# Reading a nanobody interface on a bacterial acetyltransferase

The starting design was a 115-residue nanobody, modelled against a bacterial GCN5 family acetyltransferase with all three of its binding loops (CDRs) in contact. The structures and effects described here were computed, so they are plausible predictions that no experiment has checked.

Target sequence: MKRSYPDVLDPALVGTYPASAMSGGGYVWDAVLEYRVWCHPERGAVDLDDGSDYYYSFASFADAFSFAEATEGAEKPLALIVQEEYIDEPTPGAYRHVKERRIAEWQVEFLSRPRRTPRTIPDFMAPDAPSNRLAIIRGQA

Starting nanobody: QLQLVESGGGLVQAGGSMRLSCAASRNVYGYIVGWHRQAPGKQRELVAKIIGGFTNYADSVKGRFTISRDNTKNTVYLQMNSLKVEDTAVYYCAARVPSRPGEYWGQGTQVTVSS

Co-folded model of the target and the binder:
């Protein structure tokens, strides 16, 4: 069944982003940079070098999904996203607004959350934030 | 160490066809393999690339050029149809390991399209 996923920010930059990225986290997203399909020789993918994992980058979820379905040893696609700002949680329940850009690999299911707006993080951090603020930021309310 | 050797270039009249070959010194299945070209005084540009069964083309060649691969011969092809004078360039084969920097390049083959 086909799912609707965001277009990438700039198709011309697909494949140019760093391999190293945060693994999940940050609560919000600003844009998808590329879709990544990680391939694992230990799970049957072609060994291209020394048994190391590798990934292919795609401009659309549909292409990434089709590739993953056809390729032994491939994971389901991840989204490489940009977070212009994000919410850090250094200890459980303690939130901190971070105004620094970073990139992260997210499960594509998390893209169902609303895209960040200028109000998203301030509303979450407000002293009078609603009791269901976590559900709101996760797109569950 | 991967070596790439292009062949098949030459002189062709506008409207004609030509097939370029890129012979690899070993199996390149799983590599990102592409054809690039550079016309005099212009920047090198990607023409076509192939990843497994997936292909991409520059807009300027869509519908006229086809990239393909024969894994039994370790060879990637570029079929060029409906050639135009502006297709005149040195054509280069390139290959790289996914998610890693750096590319292996061939020496290039000249394609000249005359009117």
């Amino acid at each position: 069944m086909k799912r609707s996923y965001p277009d990438v920010l700039d198709p011309a930059l697909v494949g140019t982003y760093p391999a190293s990225a945060m693994s999940g986290g940050g609560y919000v997203w600003d844009a998808v940079l590329e879709y990544r399909v990680w391939c694992h020789p230990e799970r049957g993918a072609v060994d291209l070098d020394d048994g190391s994992d590798y990934y292919y980058s795609f401009a659309s979820f549909a292409d990434a999904f089709s590739f993953a379905e056809a390729t032994e040893g491939a994971e389901k696609p991840l989204a490489l996203i940009v977070q212009e700002e994000y919410i850090d949680e250094p200890t459980p329940g303690a939130y901190r607004h971070v105004k620094e850009r970073r990139i992260a690999e997210w499960q594509v299911e998390f893209l169902s959350r609303p895209r960040r707006t200028p109000r998203t993080i301030p509303d979450f951090m407000a002293p009078d934030a609603p009791s269901n603020r976590l559900a709101i930021i996760r797109g569950q309310a | 160490q991967l070596q790439l050797v292009e062949s098949g270039g030459g002189l062709v009249q506008a409207g004609g066809s030509m097939r370029l070959s890129c012979a690899a010194s070993r199996n390149v299945y799983g590599y990102i393999v592409g054809w690039h070209r550079q016309a005099p005084g212009k920047q090198r540009e990607l023409v076509a690339k192939i990843i497994g069964g997936f292909t991409n083309y520059a807009d300027s060649v869509k519908g006229r050029f086809t990239i393909s691969r024969d894994n039994t011969k370790n060879t990637v092809y570029l079929q060029m149809n409906s050639l135009k004078v502006e297709d005149t360039a040195v054509y280069y084969c390139a290959a790289r390991v996914p998610s890693r920097p750096g590319e292996y390049w061939g020496q290039g083959t000249q394609v000249t399209v005359s009117s």

Numbering is sequential along each chain and follows no antibody scheme. In CDR1, the binder's Y29, Y31 and I32 rested on target V46, L48 and Y56, respectively. In CDR2, I51 lay against target Y56 and F67, while F54 met the target helix at S66 and F67. In CDR3, P98 and S99 sat along the target strand from Y54 to Y56, and R100 formed salt bridges with target D49 and D50.

## 1. F to N at position 54

The binder's F54 lay against target S66 and F67. With asparagine in its place, the target was predicted to be engaged worse than by the starting design, which stayed the running best. No reliable pose emerged, but a small polar amide probably could not replace the ring's packing.

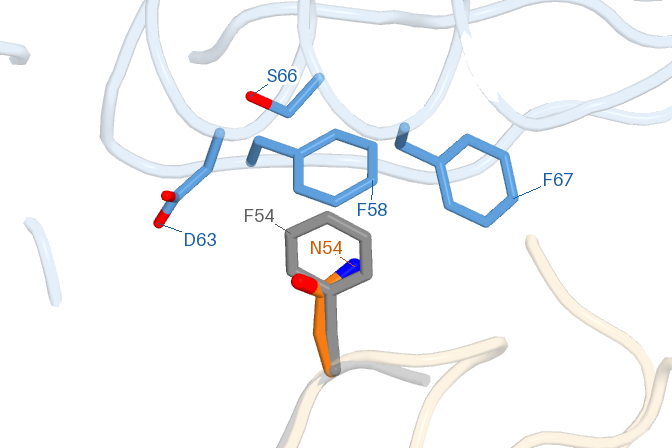
F54N laid onto the earlier design's pose, with the old side chain gray, the new one orange, and target F58, D63, S66 and F67 blue. Throughout, dashed lines are the polar contacts of just the one model drawn; the description keeps to bonds found in a majority of the models.

## 2. I to P at position 32

The binder's I32 touched target Y56. For the proline variant, the interface was predicted to bind far worse, and its placement was uncertain. Proline restricts the backbone and lacks an amide hydrogen, so it may have distorted the end of CDR1.

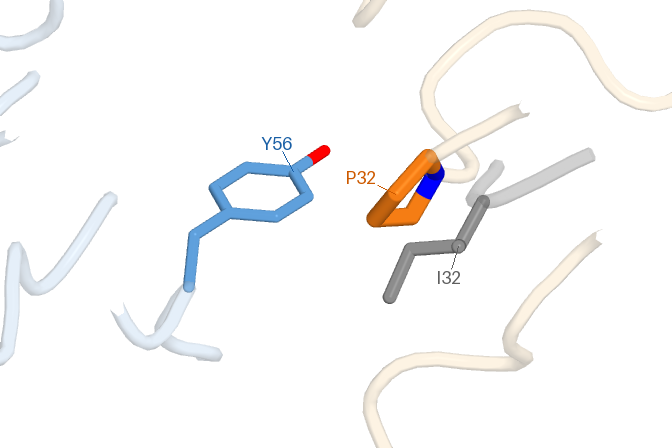
I32P beside target Y56.

## 3. P to M at position 98

The binder's P98 nestled among target L48, Y54 and Y56. The methionine variant was predicted to engage the target less strongly than the running best did. Its contacts could not be assigned, though losing proline's rigidity may have loosened CDR3.

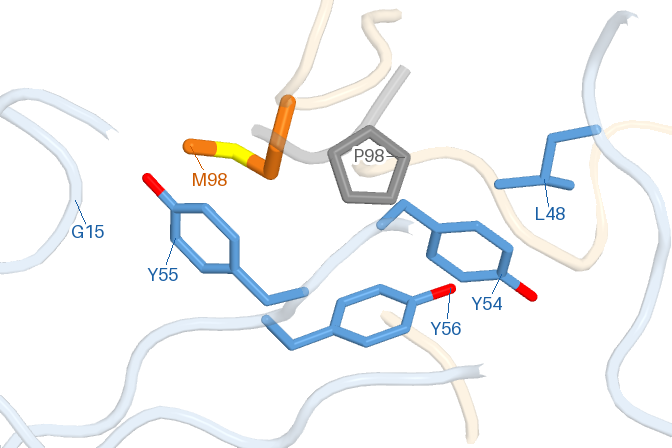
P98M laid onto the earlier design's pose, near target L48, Y54 and Y56.

## 4. I to V at position 32 and K to F at position 49

The binder's I32 rested on target Y56, while K49 had no consistent partner. This variant's predicted affinity increased, and it became the running best.

V32 still touched target Y56, and both F49 and the binder's I51 now reached target F58, although P98 lost target L48. A larger nonpolar patch is a plausible explanation, but neither mutation was tested alone.

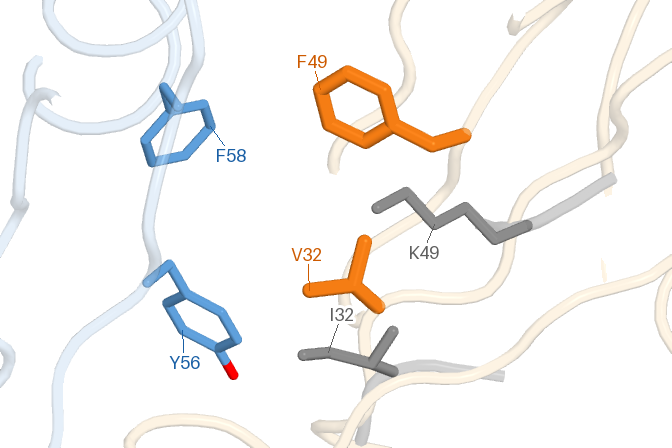
I32V and K49F with target Y56 and F58.

## 5. F to W at position 54

In the running best, F54 contacted target S66, F67 and A70. With tryptophan engineered in, the binder was expected to be a far looser partner. There was no dependable pose, and the double ring may simply have been too bulky for this spot on the helix.

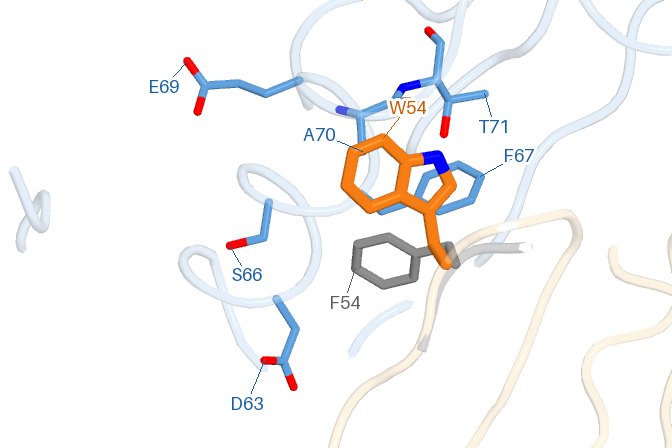
F54W laid onto the earlier design's pose, near target D63, S66, F67 and A70.

## 6. R to L at position 100

The binder's R100, salt-bridged at the start, only grazed target G15 in the running best. With leucine there, predicted engagement was far worse, and the binder could not be placed with confidence. So faint a contact does not explain so large a loss.

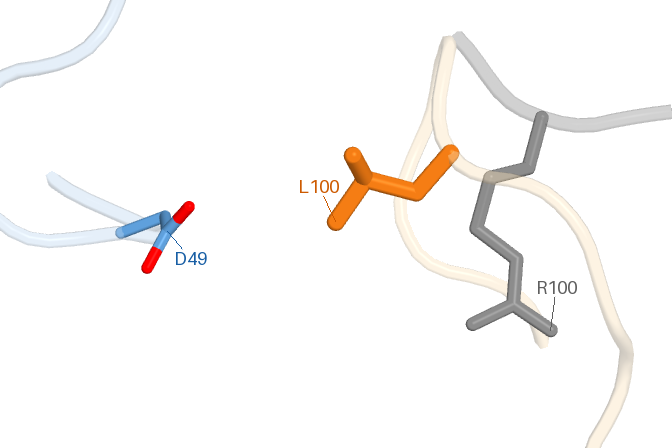
R100L with target D49.

## 7. N to S at position 56

The binder's N56 made a hydrogen bond to target D63. The serine variant's interface was predicted to bind better, and the mutation was carried forward. S56 bonded to the same aspartate, so the contacts alone do not explain the gain. Perhaps the shorter side chain gave up less freedom in making that bond.

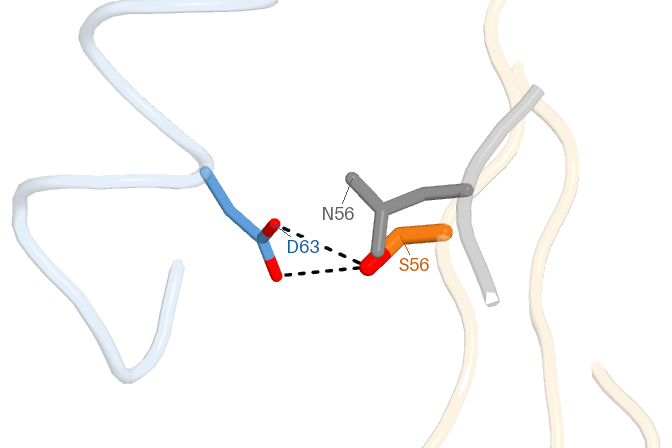
N56S beside target D63.

## 8. S to E at position 99

The binder's S99 touched target Y54 and Y55, hydrogen bonding to the Y55 backbone through both its own backbone and its hydroxyl. The glutamate variant was modelled to engage far less strongly than the running best. E99 kept the packing but lost the hydrogen bonds, suggesting that they helped anchor CDR3 to the strand.

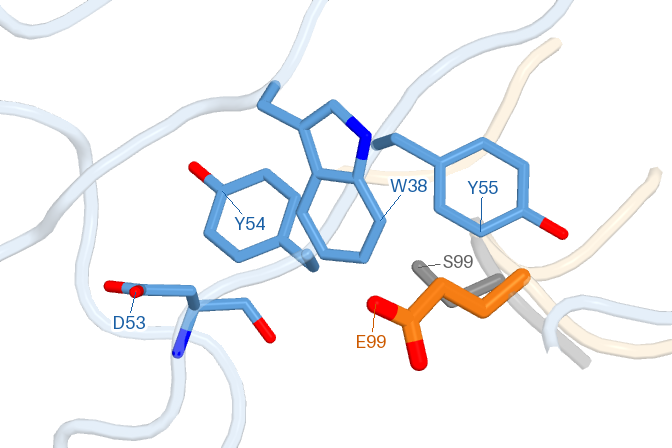
S99E with target W38, D53, Y54 and Y55.

## 9. I to M at position 51

The binder's I51 sat among target Y56, F58 and F67. The methionine variant's predicted affinity was roughly maintained, and the running best kept isoleucine.

M51 touched target Y56 and F58 but not F67. Elsewhere in the binder, F49 lost target F58, S56 lost its bond to target D63, and F54 traded target S66 for F58. Meanwhile, P98 reached target L48 and R100 reached target D49. These losses and gains may have cancelled out.

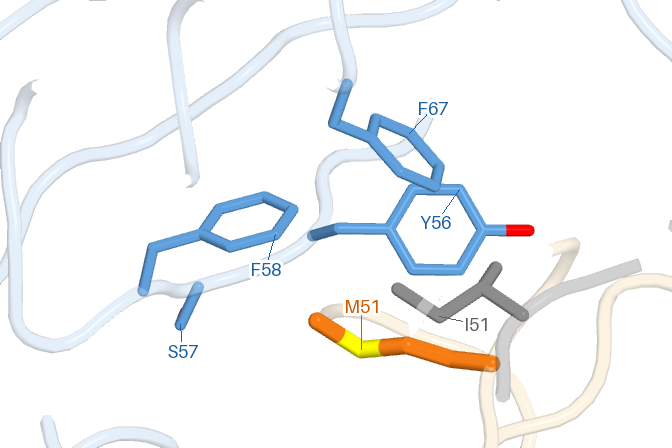
I51M with target Y56, S57, F58 and F67.

## 10. R to L at position 96

The binder's R96 leaned on G15 in a target loop. Putting leucine there was expected to give the target a looser partner. L96 only brushed target V14, and the binder's P98 lost target Y54. Leucine probably lacked the reach to lie against that loop.

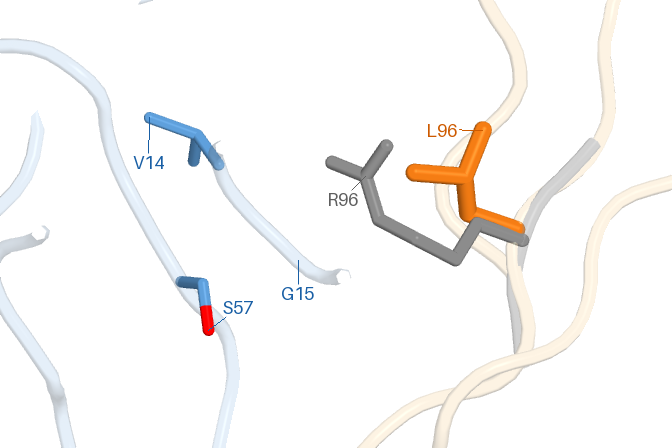
R96L near target V14, G15 and S57.

## 11. G to Y at position 30

The binder's G30 offered just a backbone hydrogen bond to target Y56. With tyrosine in place, the target was predicted to be engaged better, making this the new running best. Y30 kept the bond and added packing against target V46 and L48. Its ring likely covered nonpolar surface that glycine could not.

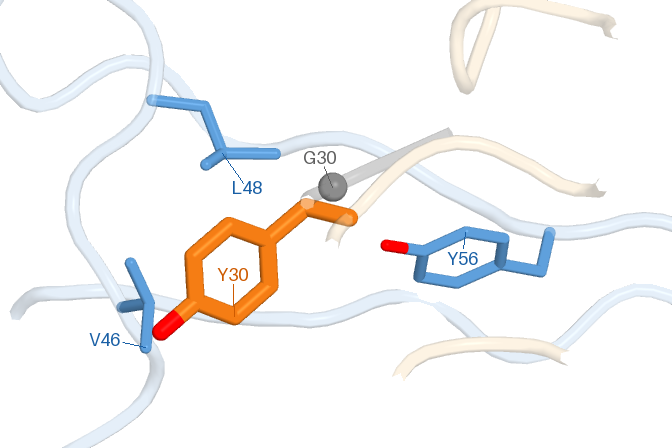
G30Y with target V46, L48 and Y56.

## 12. F to T at position 54

The binder's F54 now spanned target D63, S66 and F67. For the threonine variant, computed binding was far worse. T54 touched only target F67, and the binder's I51 lost target F58. Taken with the asparagine and tryptophan variants, this suggested a site that suited a nonpolar ring of phenylalanine's size.

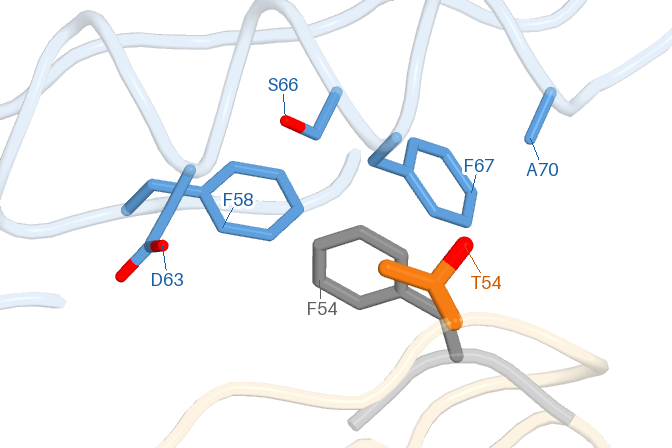
F54T with target F58, D63, S66, F67 and A70.

## 13. Y to I at position 30

The binder's Y30 covered target V46 and L48 while its backbone bonded to target Y56. The isoleucine variant was predicted to engage less strongly than the running best. I30 retained the bond and the L48 contact but missed V46, so reach seemed to matter as well as hydrophobicity.

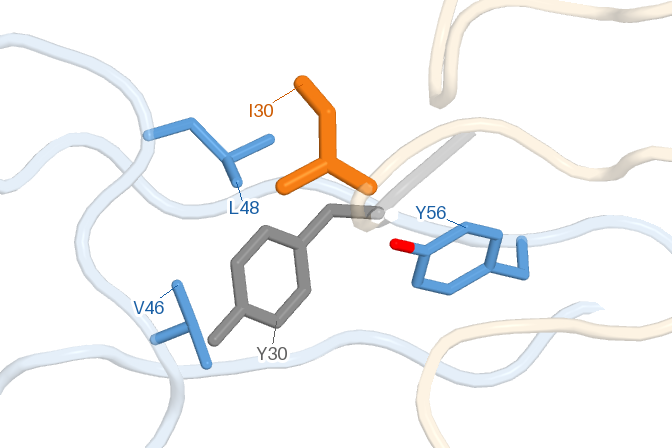
Y30I with target V46, L48 and Y56.

## 14. F to H at position 49

The binder's F49 rested against target F58. The histidine variant's predicted affinity decreased sharply, with no trustworthy pose to inspect. A smaller, more polar ring was probably a poor match for the target's phenylalanine.

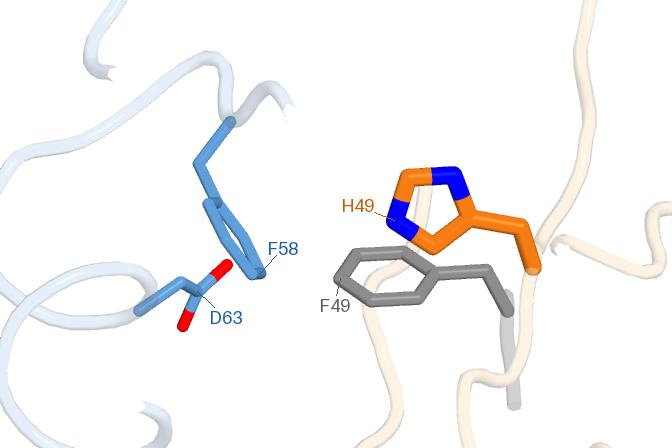
F49H near target F58 and D63.

## 15. Y to E at position 30 and P to L at position 98

The binder's Y30 contacted target V46, L48 and Y56, and P98 lay on target Y54 and Y56. With both mutations, the binder was expected to be a much looser partner. Its position was unresolved. Charge beside a nonpolar patch and a more flexible CDR3 could each have contributed, but their effects cannot be separated here.

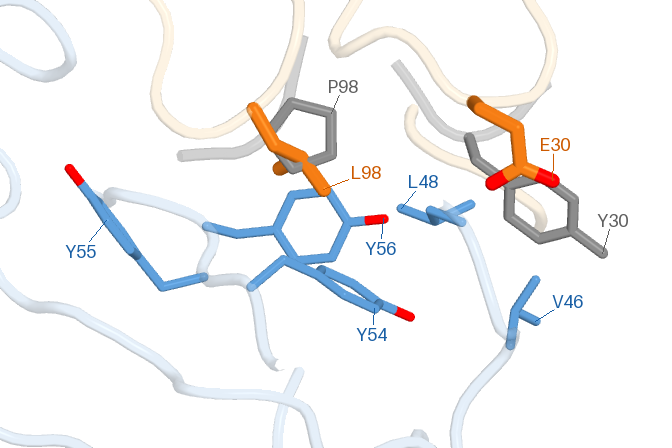
Y30E and P98L with target V46, L48, Y54, Y55 and Y56.

## 16. Y to L at position 30 and S to D at position 56

The binder's Y30 met target V46, L48 and Y56, while S56 bonded to target D63. With leucine and aspartate in place, modelled engagement was far worse than for the running best, and no clear pose emerged. Aspartate may have repelled D63 and leucine may have covered less surface, though neither mutation was tested alone.

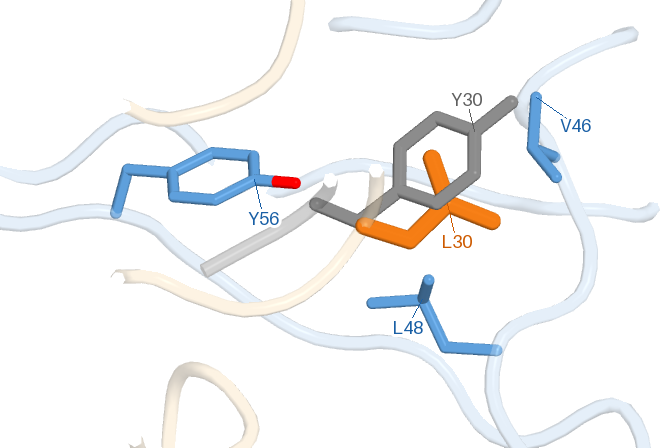
Y30L with target V46, L48 and Y56.

## 17. S to R at position 99

The binder's S99 sat against target Y54 and Y55, bonded to the latter's backbone. The arginine variant's interface was predicted to bind far worse.

R99 formed a salt bridge with target D49, touched target D53 and Y54, and kept the backbone-to-backbone bond. Like glutamate, however, it lost the side-chain bond to target Y55. A small hydroxyl apparently mattered more than a new charge pair.

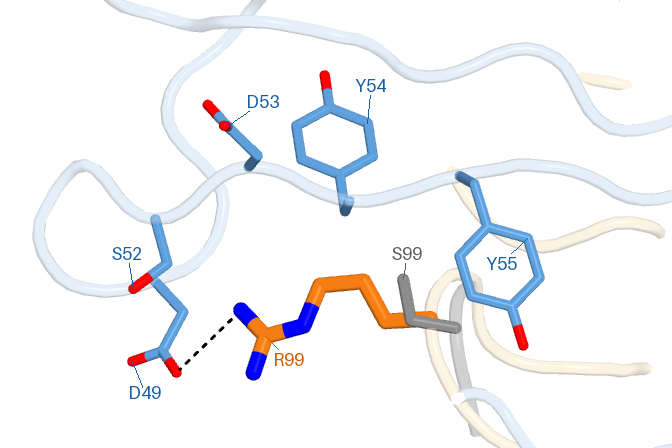
S99R with target D49, D53, Y54 and Y55.

## 18. I to L at position 51

The binder's I51 contacted target Y56, F58 and F67. The leucine variant was predicted to engage less strongly than the running best. L51 kept Y56 and F67 but lost F58, probably because its different branching fitted the aromatic cluster less well. Unlike methionine, it brought no offsetting contacts elsewhere.

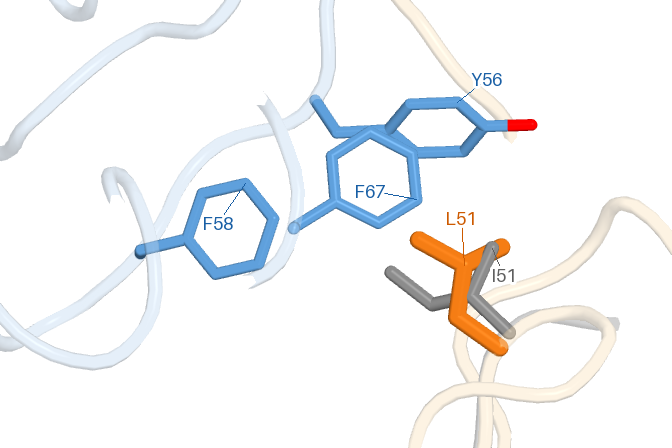
I51L with target Y56, F58 and F67.

## The overall best design

The best design came from variant 11 and carried I32V, K49F, N56S and G30Y. It was predicted to bind far better than the start, with a confidently modelled interface.

Final nanobody: QLQLVESGGGLVQAGGSMRLSCAASRNVYYYVVGWHRQAPGKQRELVAFIIGGFTSYADSVKGRFTISRDNTKNTVYLQMNSLKVEDTAVYYCAARVPSRPGEYWGQGTQVTVSS

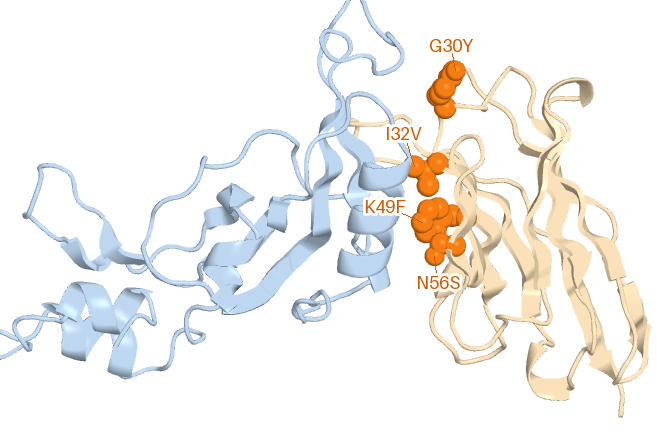
The final complex, with the target pale blue, the binder pale orange and the side chains that differ from the start as orange spheres.

## What this target wants from a binder

The predictions favor well-fitted nonpolar side chains around target Y56, F58 and F67, supplied by the binder's V32, F49, I51 and F54. Phenylalanine was preferred to every alternative tried at 49 and 54, while position 51 tolerated methionine better than leucine. At binder position 30, they favor a tyrosine that reaches both target V46 and L48.

For polar contacts, they favor small hydroxyls: binder S56 for target D63, and binder S99 for the backbone of target Y55. The rest of the CDR3 interface places R96 on target G15, P98 on target Y54 and Y56, and P101 on target T16.

On the binder, the predictions argue against proline at 32, long charged side chains at 99, replacing the proline at 98, and swapping the arginine at 96 or 100 for leucine.